# A minibinder against UPF0122 protein EDD71_10686

Our starting design is a three-helix minibinder of 70 residues, set against the bacterial UPF0122 protein EDD71_10686.

The target sequence: MFDKWSKTALLLDFYGNLLTDKQRLIMSYHYEEDMSLSEISEELNISRQAVHDIVRRSEKILAEYEEKLGLVQRFLLQKEKLERIKKILSREAANEDIKMVLRLIDDLIEM

The starting binder: GITPEELIQAAGPPNYEEALELVYEMLEEENEEGATPEEIQEEAERMASLITAGFEQYLRRKAAERARRQ

The predicted pose of the binder on its target:
Amino acid sequence: MFDKWSKTALLLDFYGNLLTDKQRLIMSYHYEEDMSLSEISEELNISRQAVHDIVRRSEKILAEYEEKLGLVQRFLLQKEKLERIKKILSREAANEDIKMVLRLIDDLIEM
Amino acid sequence: GITPEELIQAAGPPNYEEALELVYEMLEEENEEGATPEEIQEEAERMASLITAGFEQYLRRKAAERARRQ
């Protein structure tokens, strides 16, 4: 369902405020702005190895929070349930009340 | 069957109270330094607030992306 890159980006969205300012900045450059480690190294004037170590440690911290808290998994499971409900209700799409419910479900899934 | 209220509850991100409960349990389980329940609660509230704020930023970003596609 989610590749590693997309999963880490979502972990950063949920848990990124728990990182130090430096960790979060570097992770945002890498995962949100698609900067390479070399580009980040040049931008911050630190070695590429230091950038690499910060990214690796930050990824580990985010993964450990998710292992303990499970908030991303809970969110993804909730969306999966909404998709199943949408499929069931789509059989009754001619009903005006069902049409309104389907629009609300679409809004929630698209969040 | 599923009620509208259940749909709303199921659709949302983990709310502050859900995050707080899970963070409190995590900190309590990892409490090797003997923090008091009050100290654990304060740290849990801080962390839950930070997590919730991050998710709210995520939601704003997704809403902006949807607006641009229209």
């Amino acid at each position: 369902m989610f590749d590693k890159w997309s999963k880490t980006a979502l972990l950063l969205d949920f848990y990124g405020n728990l990182l130090t300012d430096k960790q979060r900045l570097i992770m945002s450059y890498h995962y949100e702005e698609d900067m390479s480690l070399s580009e980040i190294s040049e931008e911050l004037n630190i070695s590429r190895q230091a950038v690499h170590d910060i990214v690796r440690r930050s990824e580990k911290i985010l993964a450990e929070y998710e292992e303990k808290l499970g908030l991303v998994q809970r969110f993804l499971l909730q969306k999966e349930k909404l998709e199943r409900i949408k499929k069931i209700l789509s059989r009754e799409a001619a009903n005006e009340d069902i049409k309104m419910v389907l629009r609300l479900i679409d809004d929630l899934i698209e969040m | 069957g599923i009620t509208p209220e259940e749909l709303i509850q199921a659709a949302g991100p983990p709310n502050y109270e859900e995050a707080l409960e899970l963070v409190y349990e995590m900190l309590e389980e990892e409490n090797e330094e003997g923090a008091t329940p009050e100290e654990i609660q304060e740290e849990a509230e801080r962390m839950a607030s930070l997590i919730t704020a991050g998710f709210e930023q995520y939601l704003r970003r997704k809403a902006a992306e949807r607006a641009r596609r229209q």

The binder's helix 3 runs along the target's L10, D13, F14 and L18, then reaches its C-terminal end. Helix 2 lies against the target's Y65, K68, L69 and L71, while helix 1 meets its L82, I85 and L108. Every structure and every change in binding here comes from computation, with nothing measured. All swaps are in the binder, and each candidate is built on the running best and compared with it.

## Charges and rim positions

We begin with Y58R, which gives a predicted gain. In helix 3, the tyrosine rests against the target's L10, D13 and F75. Arginine gives up F75 and comes near the like-charged K79, but it forms a salt bridge with D13 and a hydrogen bond to M111's backbone. Those polar links probably outweigh the cost. R58 is carried forward.

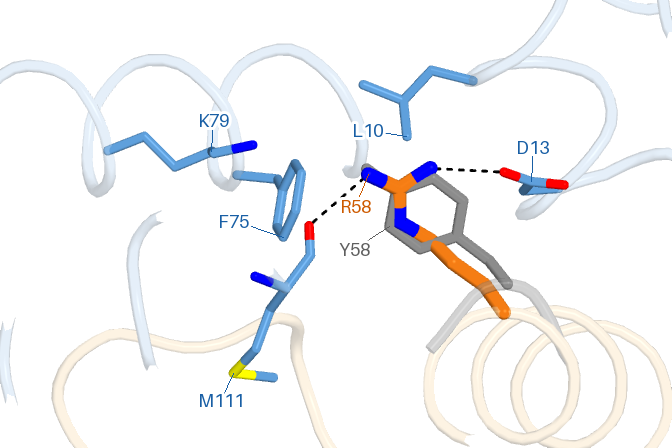
Y58R beside the target's L10, D13, F75, K79 and M111, with the old side chain gray, the new orange and the target's residues blue. Only one of the repeated predictions is pictured each time, with dashes for its possible hydrogen bonds; the discussion ignores those that don't recur across predictions.

E30K/R58T brings a large predicted loss. The complex cannot be modelled reliably, so we have only the old contacts to go on. Lysine reverses the charge that pairs with the target's K68, and threonine cannot form a salt bridge with its D13. Either could be responsible.

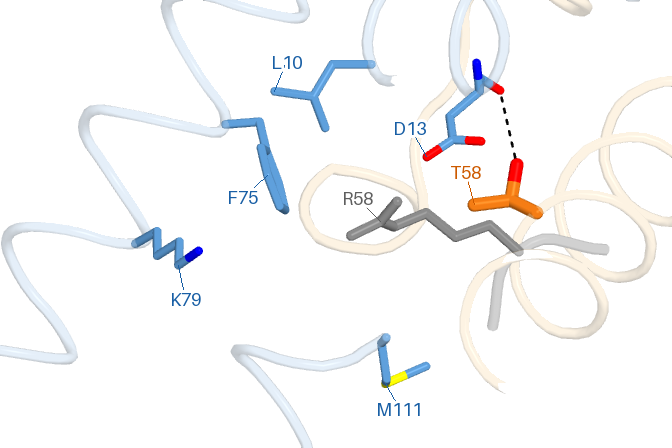
R58T with the target's L10, D13, F75, K79 and M111.

With I8T/E18A, predicted binding holds level. Position 8 in helix 1 only grazes the target's L108 either way. Alanine in helix 2 removes the salt bridge to the target's R74, suggesting that this pair contributes little.

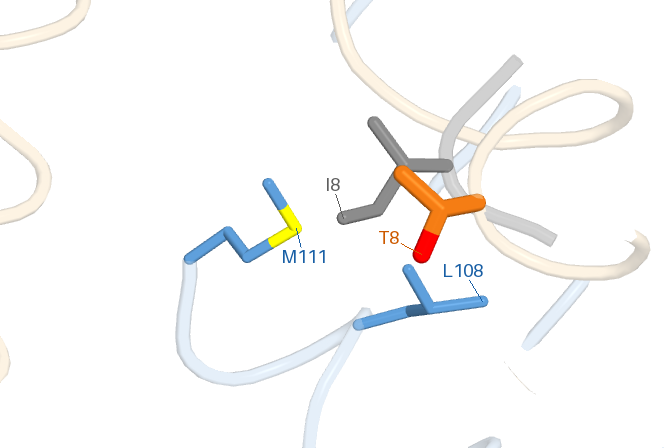
I8T near the target's L108 and M111.

## Around the target's F14

Next comes F55I, a predicted gain. The helix 3 phenylalanine touches the target's F14, F75 and M111, whereas isoleucine keeps only F14. A smaller hydrophobic group may fit more comfortably, but the contacts alone don't explain the result. I55 joins the running best.

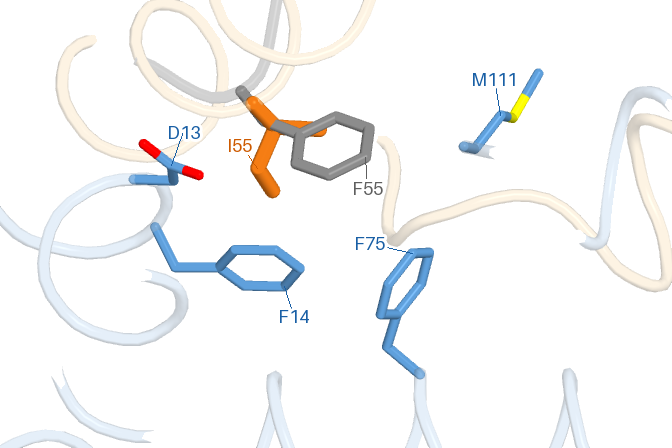
F55I among the target's D13, F14, F75 and M111.

For P13Y/E33Q, the outcome is a predicted gain. Both sit in loops. Tyrosine retains proline's contacts with the target's F75 and M111, adds F14, and hydrogen-bonds to M111's backbone. Nearby, the binder's A10 and A11 settle against the target's L108. Position 33 has no lasting contact before or after, so tyrosine is the likelier cause, though this candidate cannot separate them. We keep both.

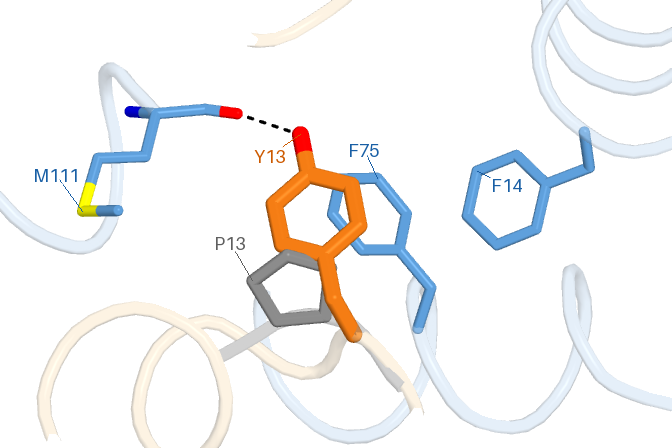
P13Y with the target's F14, F75 and M111.

G54N leaves predicted binding essentially unchanged. The helix 3 glycine merely brushes the target's D13 and N17. Asparagine fits against both, reaches F14, and hydrogen-bonds to the backbone of G16 and N17. Perhaps the cost of taking its amide out of water cancels the benefit. Glycine stays.

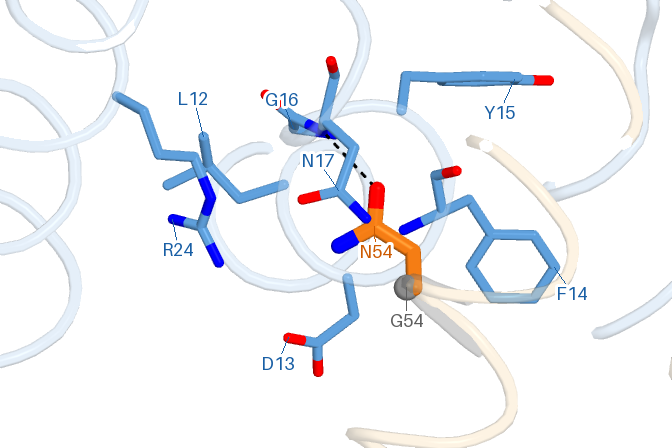
G54N alongside the target's L12 to N17 and R24.

## The patch at the target's L18 and L71

M47Y makes no appreciable predicted difference. Methionine and tyrosine both lie against the target's L18 and Y65, so this helix 3 site seems to accept either a flexible chain or a ring.

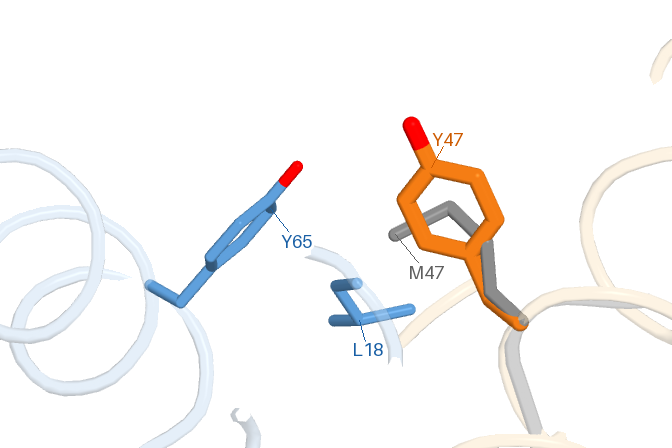
M47Y next to the target's L18 and Y65.

From P14Y/Q57A we get a large predicted loss. The loop proline sits on the target's L71, but tyrosine moves to R74. The binder's neighbouring Y13 loses the target's F14 and its hydrogen bond to M111. Alanine in helix 3 gives up just a faint contact with the target's N17, so a disturbed loop is the more plausible explanation.

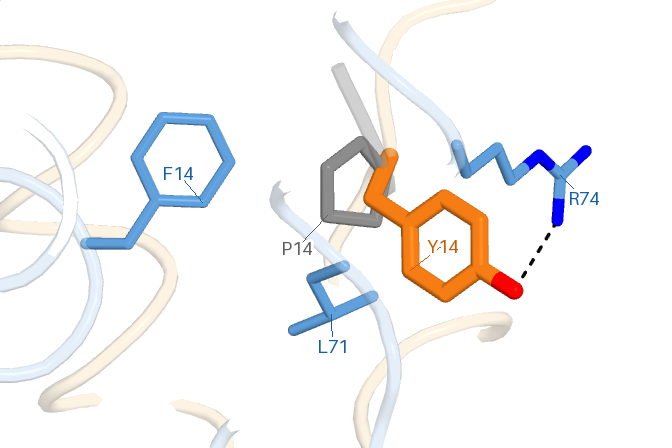
P14Y with the target's F14, L71 and R74.

I51Y/R58K produces a large predicted loss. Isoleucine in helix 3 nestles among the target's Y15, L18 and L71. Tyrosine keeps L71 and touches F14, but leaves the other two. Lysine preserves the salt bridge with the target's D13 while losing L10. Poorer hydrophobic packing at either site could account for the drop.

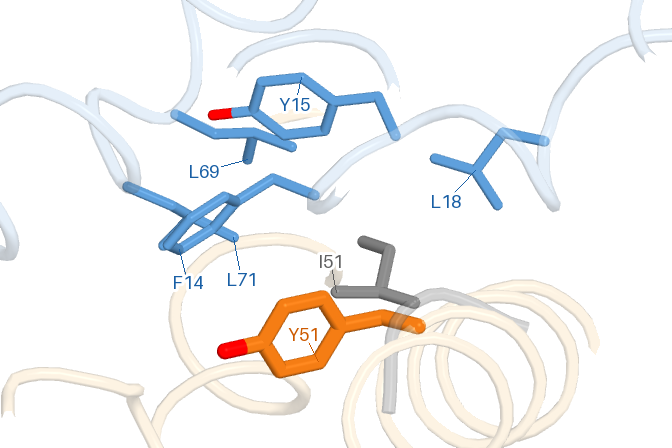
I51Y among the target's F14, Y15, L18, L69 and L71.

## Toward the target's C-terminal end

A11Q/K62R yields a predicted loss. Alanine in helix 1 tucks against the target's L108 and M111, with a backbone hydrogen bond to K79. Glutamine trades all of that for F75. In helix 3, arginine keeps lysine's contact with the target's M111 and adds a hydrogen bond to E110's backbone, so suspicion falls mainly on the longer, polar residue at 11.

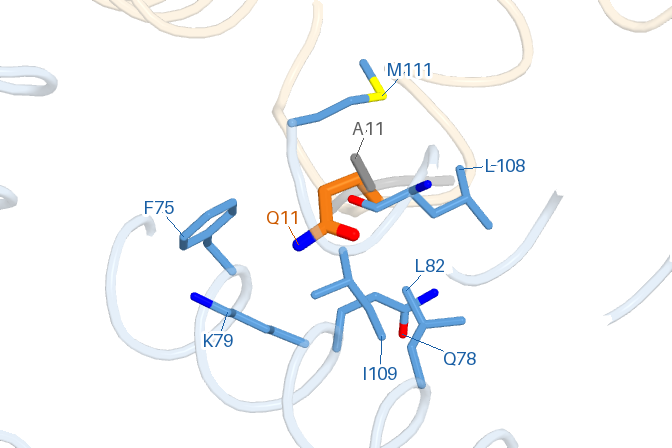
A11Q with the target's F75, Q78, K79, L82, L108, I109 and M111.

The prediction stays flat for A53N/R66Y, both in helix 3. Position 53 skims the target's N17 either way. Tyrosine abandons arginine's contact with the target's E110, which therefore looks dispensable.

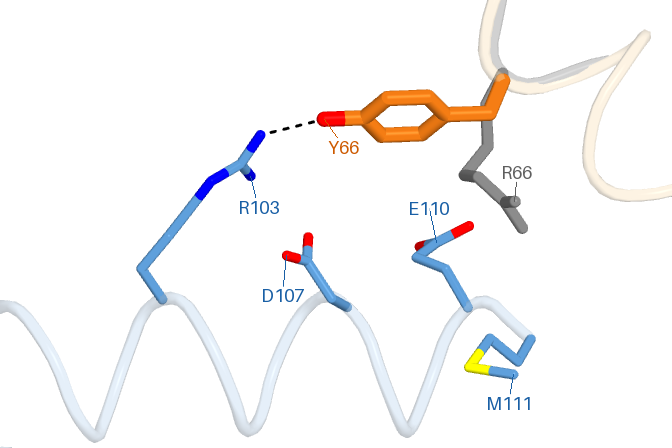
R66Y near the target's R103, D107, E110 and M111.

Now Y13K, which results in a large predicted loss. Tyrosine's contacts with the target's F14, F75 and M111 all disappear, and lysine finds no stable partner. The binder's A10 also loses its backbone hydrogen bond to the target's Q78. Since proline and tyrosine both engage this hydrophobic patch, we can infer that it wants a ring or similar nonpolar surface and suits a charged chain poorly.

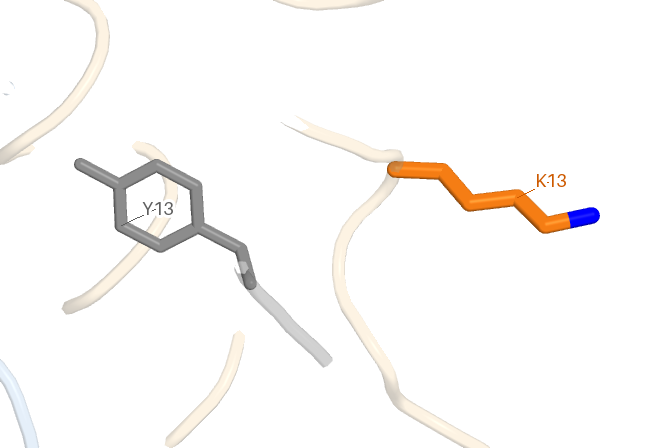
Y13K, with the old binder laid onto the new pose and no target residue near enough to draw.

In helix 1, I8M/A10L is predicted to be neutral. Methionine loosens isoleucine's contact with the target's M111. Leucine, like alanine, meets the target's L108 and keeps the backbone hydrogen bond to Q78, so its extra bulk finds no new partner.

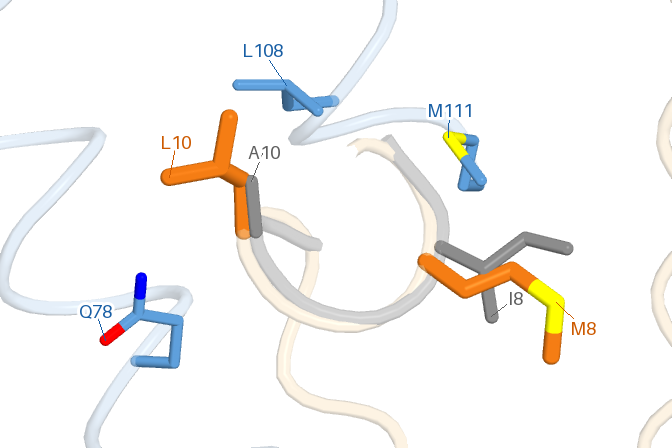
A10L and I8M with the target's Q78, L108 and M111.

A11W/A53L comes out as a large predicted loss. Tryptophan reaches the target's Q78, L82 and L108, but forfeits M111 and the K79 hydrogen bond. The binder's A10 loses its hold on the target's Q78 and L108 too. Position 53 still just skirts the target's N17. Taken with glutamine, this suggests that bulk at 11 displaces helix 1, although neither swap is tested alone.

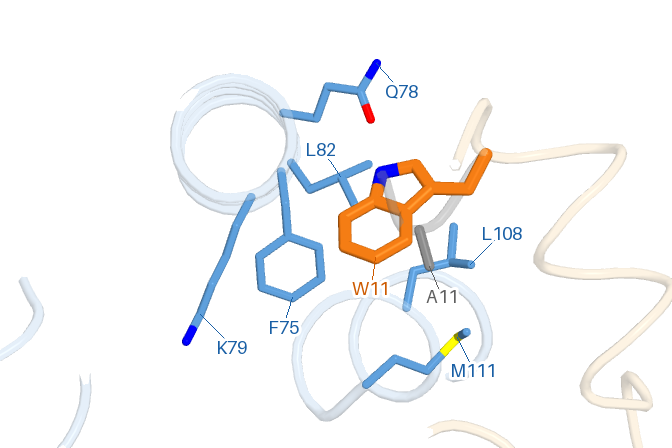
A11W among the target's F75, Q78, K79, L82, L108 and M111.

Predicted binding scarcely moves with L7A/A10M. Shortening residue 7 shifts its contact from the target's L108 to M111, while methionine preserves alanine's links to Q78 and L108. Position 10 again appears tolerant, plausibly because its hydrogen bond uses the backbone.

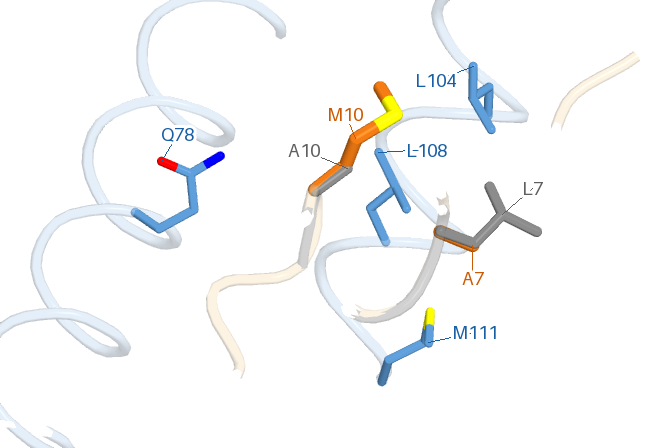
A10M and L7A with the target's Q78, L104, L108 and M111.

## The middle of helix 3

I51K leads to a large predicted loss. No dependable binding arrangement emerges, so we cannot read new contacts. Lysine would put a charge where isoleucine meets the target's Y15, L18 and L71, and burying it there is probably costly.

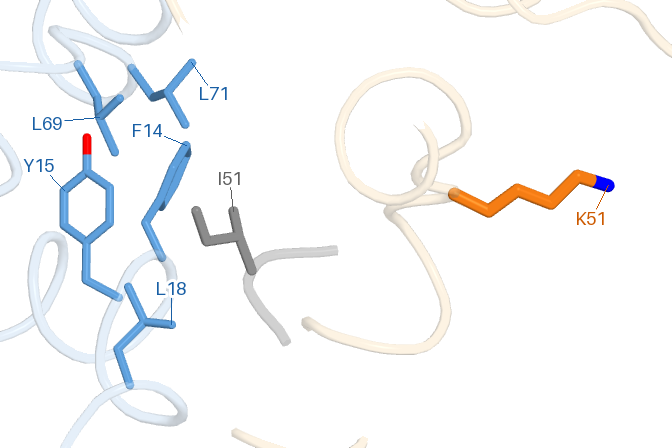
I51K laid onto the earlier design's pose, with the target's F14, Y15, L18, L69 and L71.

Q57R amounts to a predicted tie. Glutamine only brushes the target's N17. Arginine forms a salt bridge with the target's E32 but also approaches its R24, so attraction and repulsion may cancel.

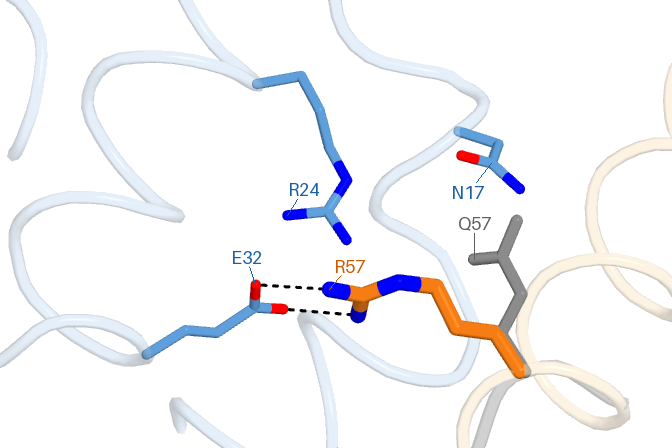
Q57R with the target's N17, R24 and E32.

## What this target wants

The overall best carries P13Y/E33Q/F55I/Y58R. It shows a large predicted gain over the start, and its interface is modelled with confidence.

Its sequence: GITPEELIQAAGYPNYEEALELVYEMLEEENEQGATPEEIQEEAERMASLITAGIEQRLRRKAAERARRQ

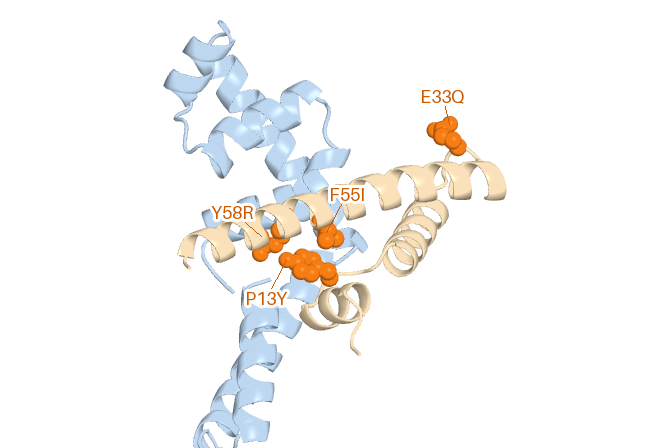
The whole final complex, target pale blue and binder pale orange, with side chains that differ from the start as orange spheres.

The predictions favor hydrophobic contact at the centre. That means isoleucine at binder position 51, against the target's Y15, L18 and L71, and isoleucine over phenylalanine at 55, against its F14. In the binder's loop they favor tyrosine at 13, facing the target's F14, F75 and M111, probably with proline retained at 14 and a small alanine at 11. At 58 they prefer arginine, which pairs with the target's D13 while still touching L10.

The binder's V23, M26 and L50 also line the modelled interface but go untested, and its E30 is best left acidic opposite the target's K68. Binder positions 7, 8, 10, 18, 47, 54, 57 and 66 tolerate the swaps tried without a predicted gain, even when contacts are added. The predictions argue most clearly against lysine at 13 or 51, and more tentatively against bulky side chains at 11, 14 or 51.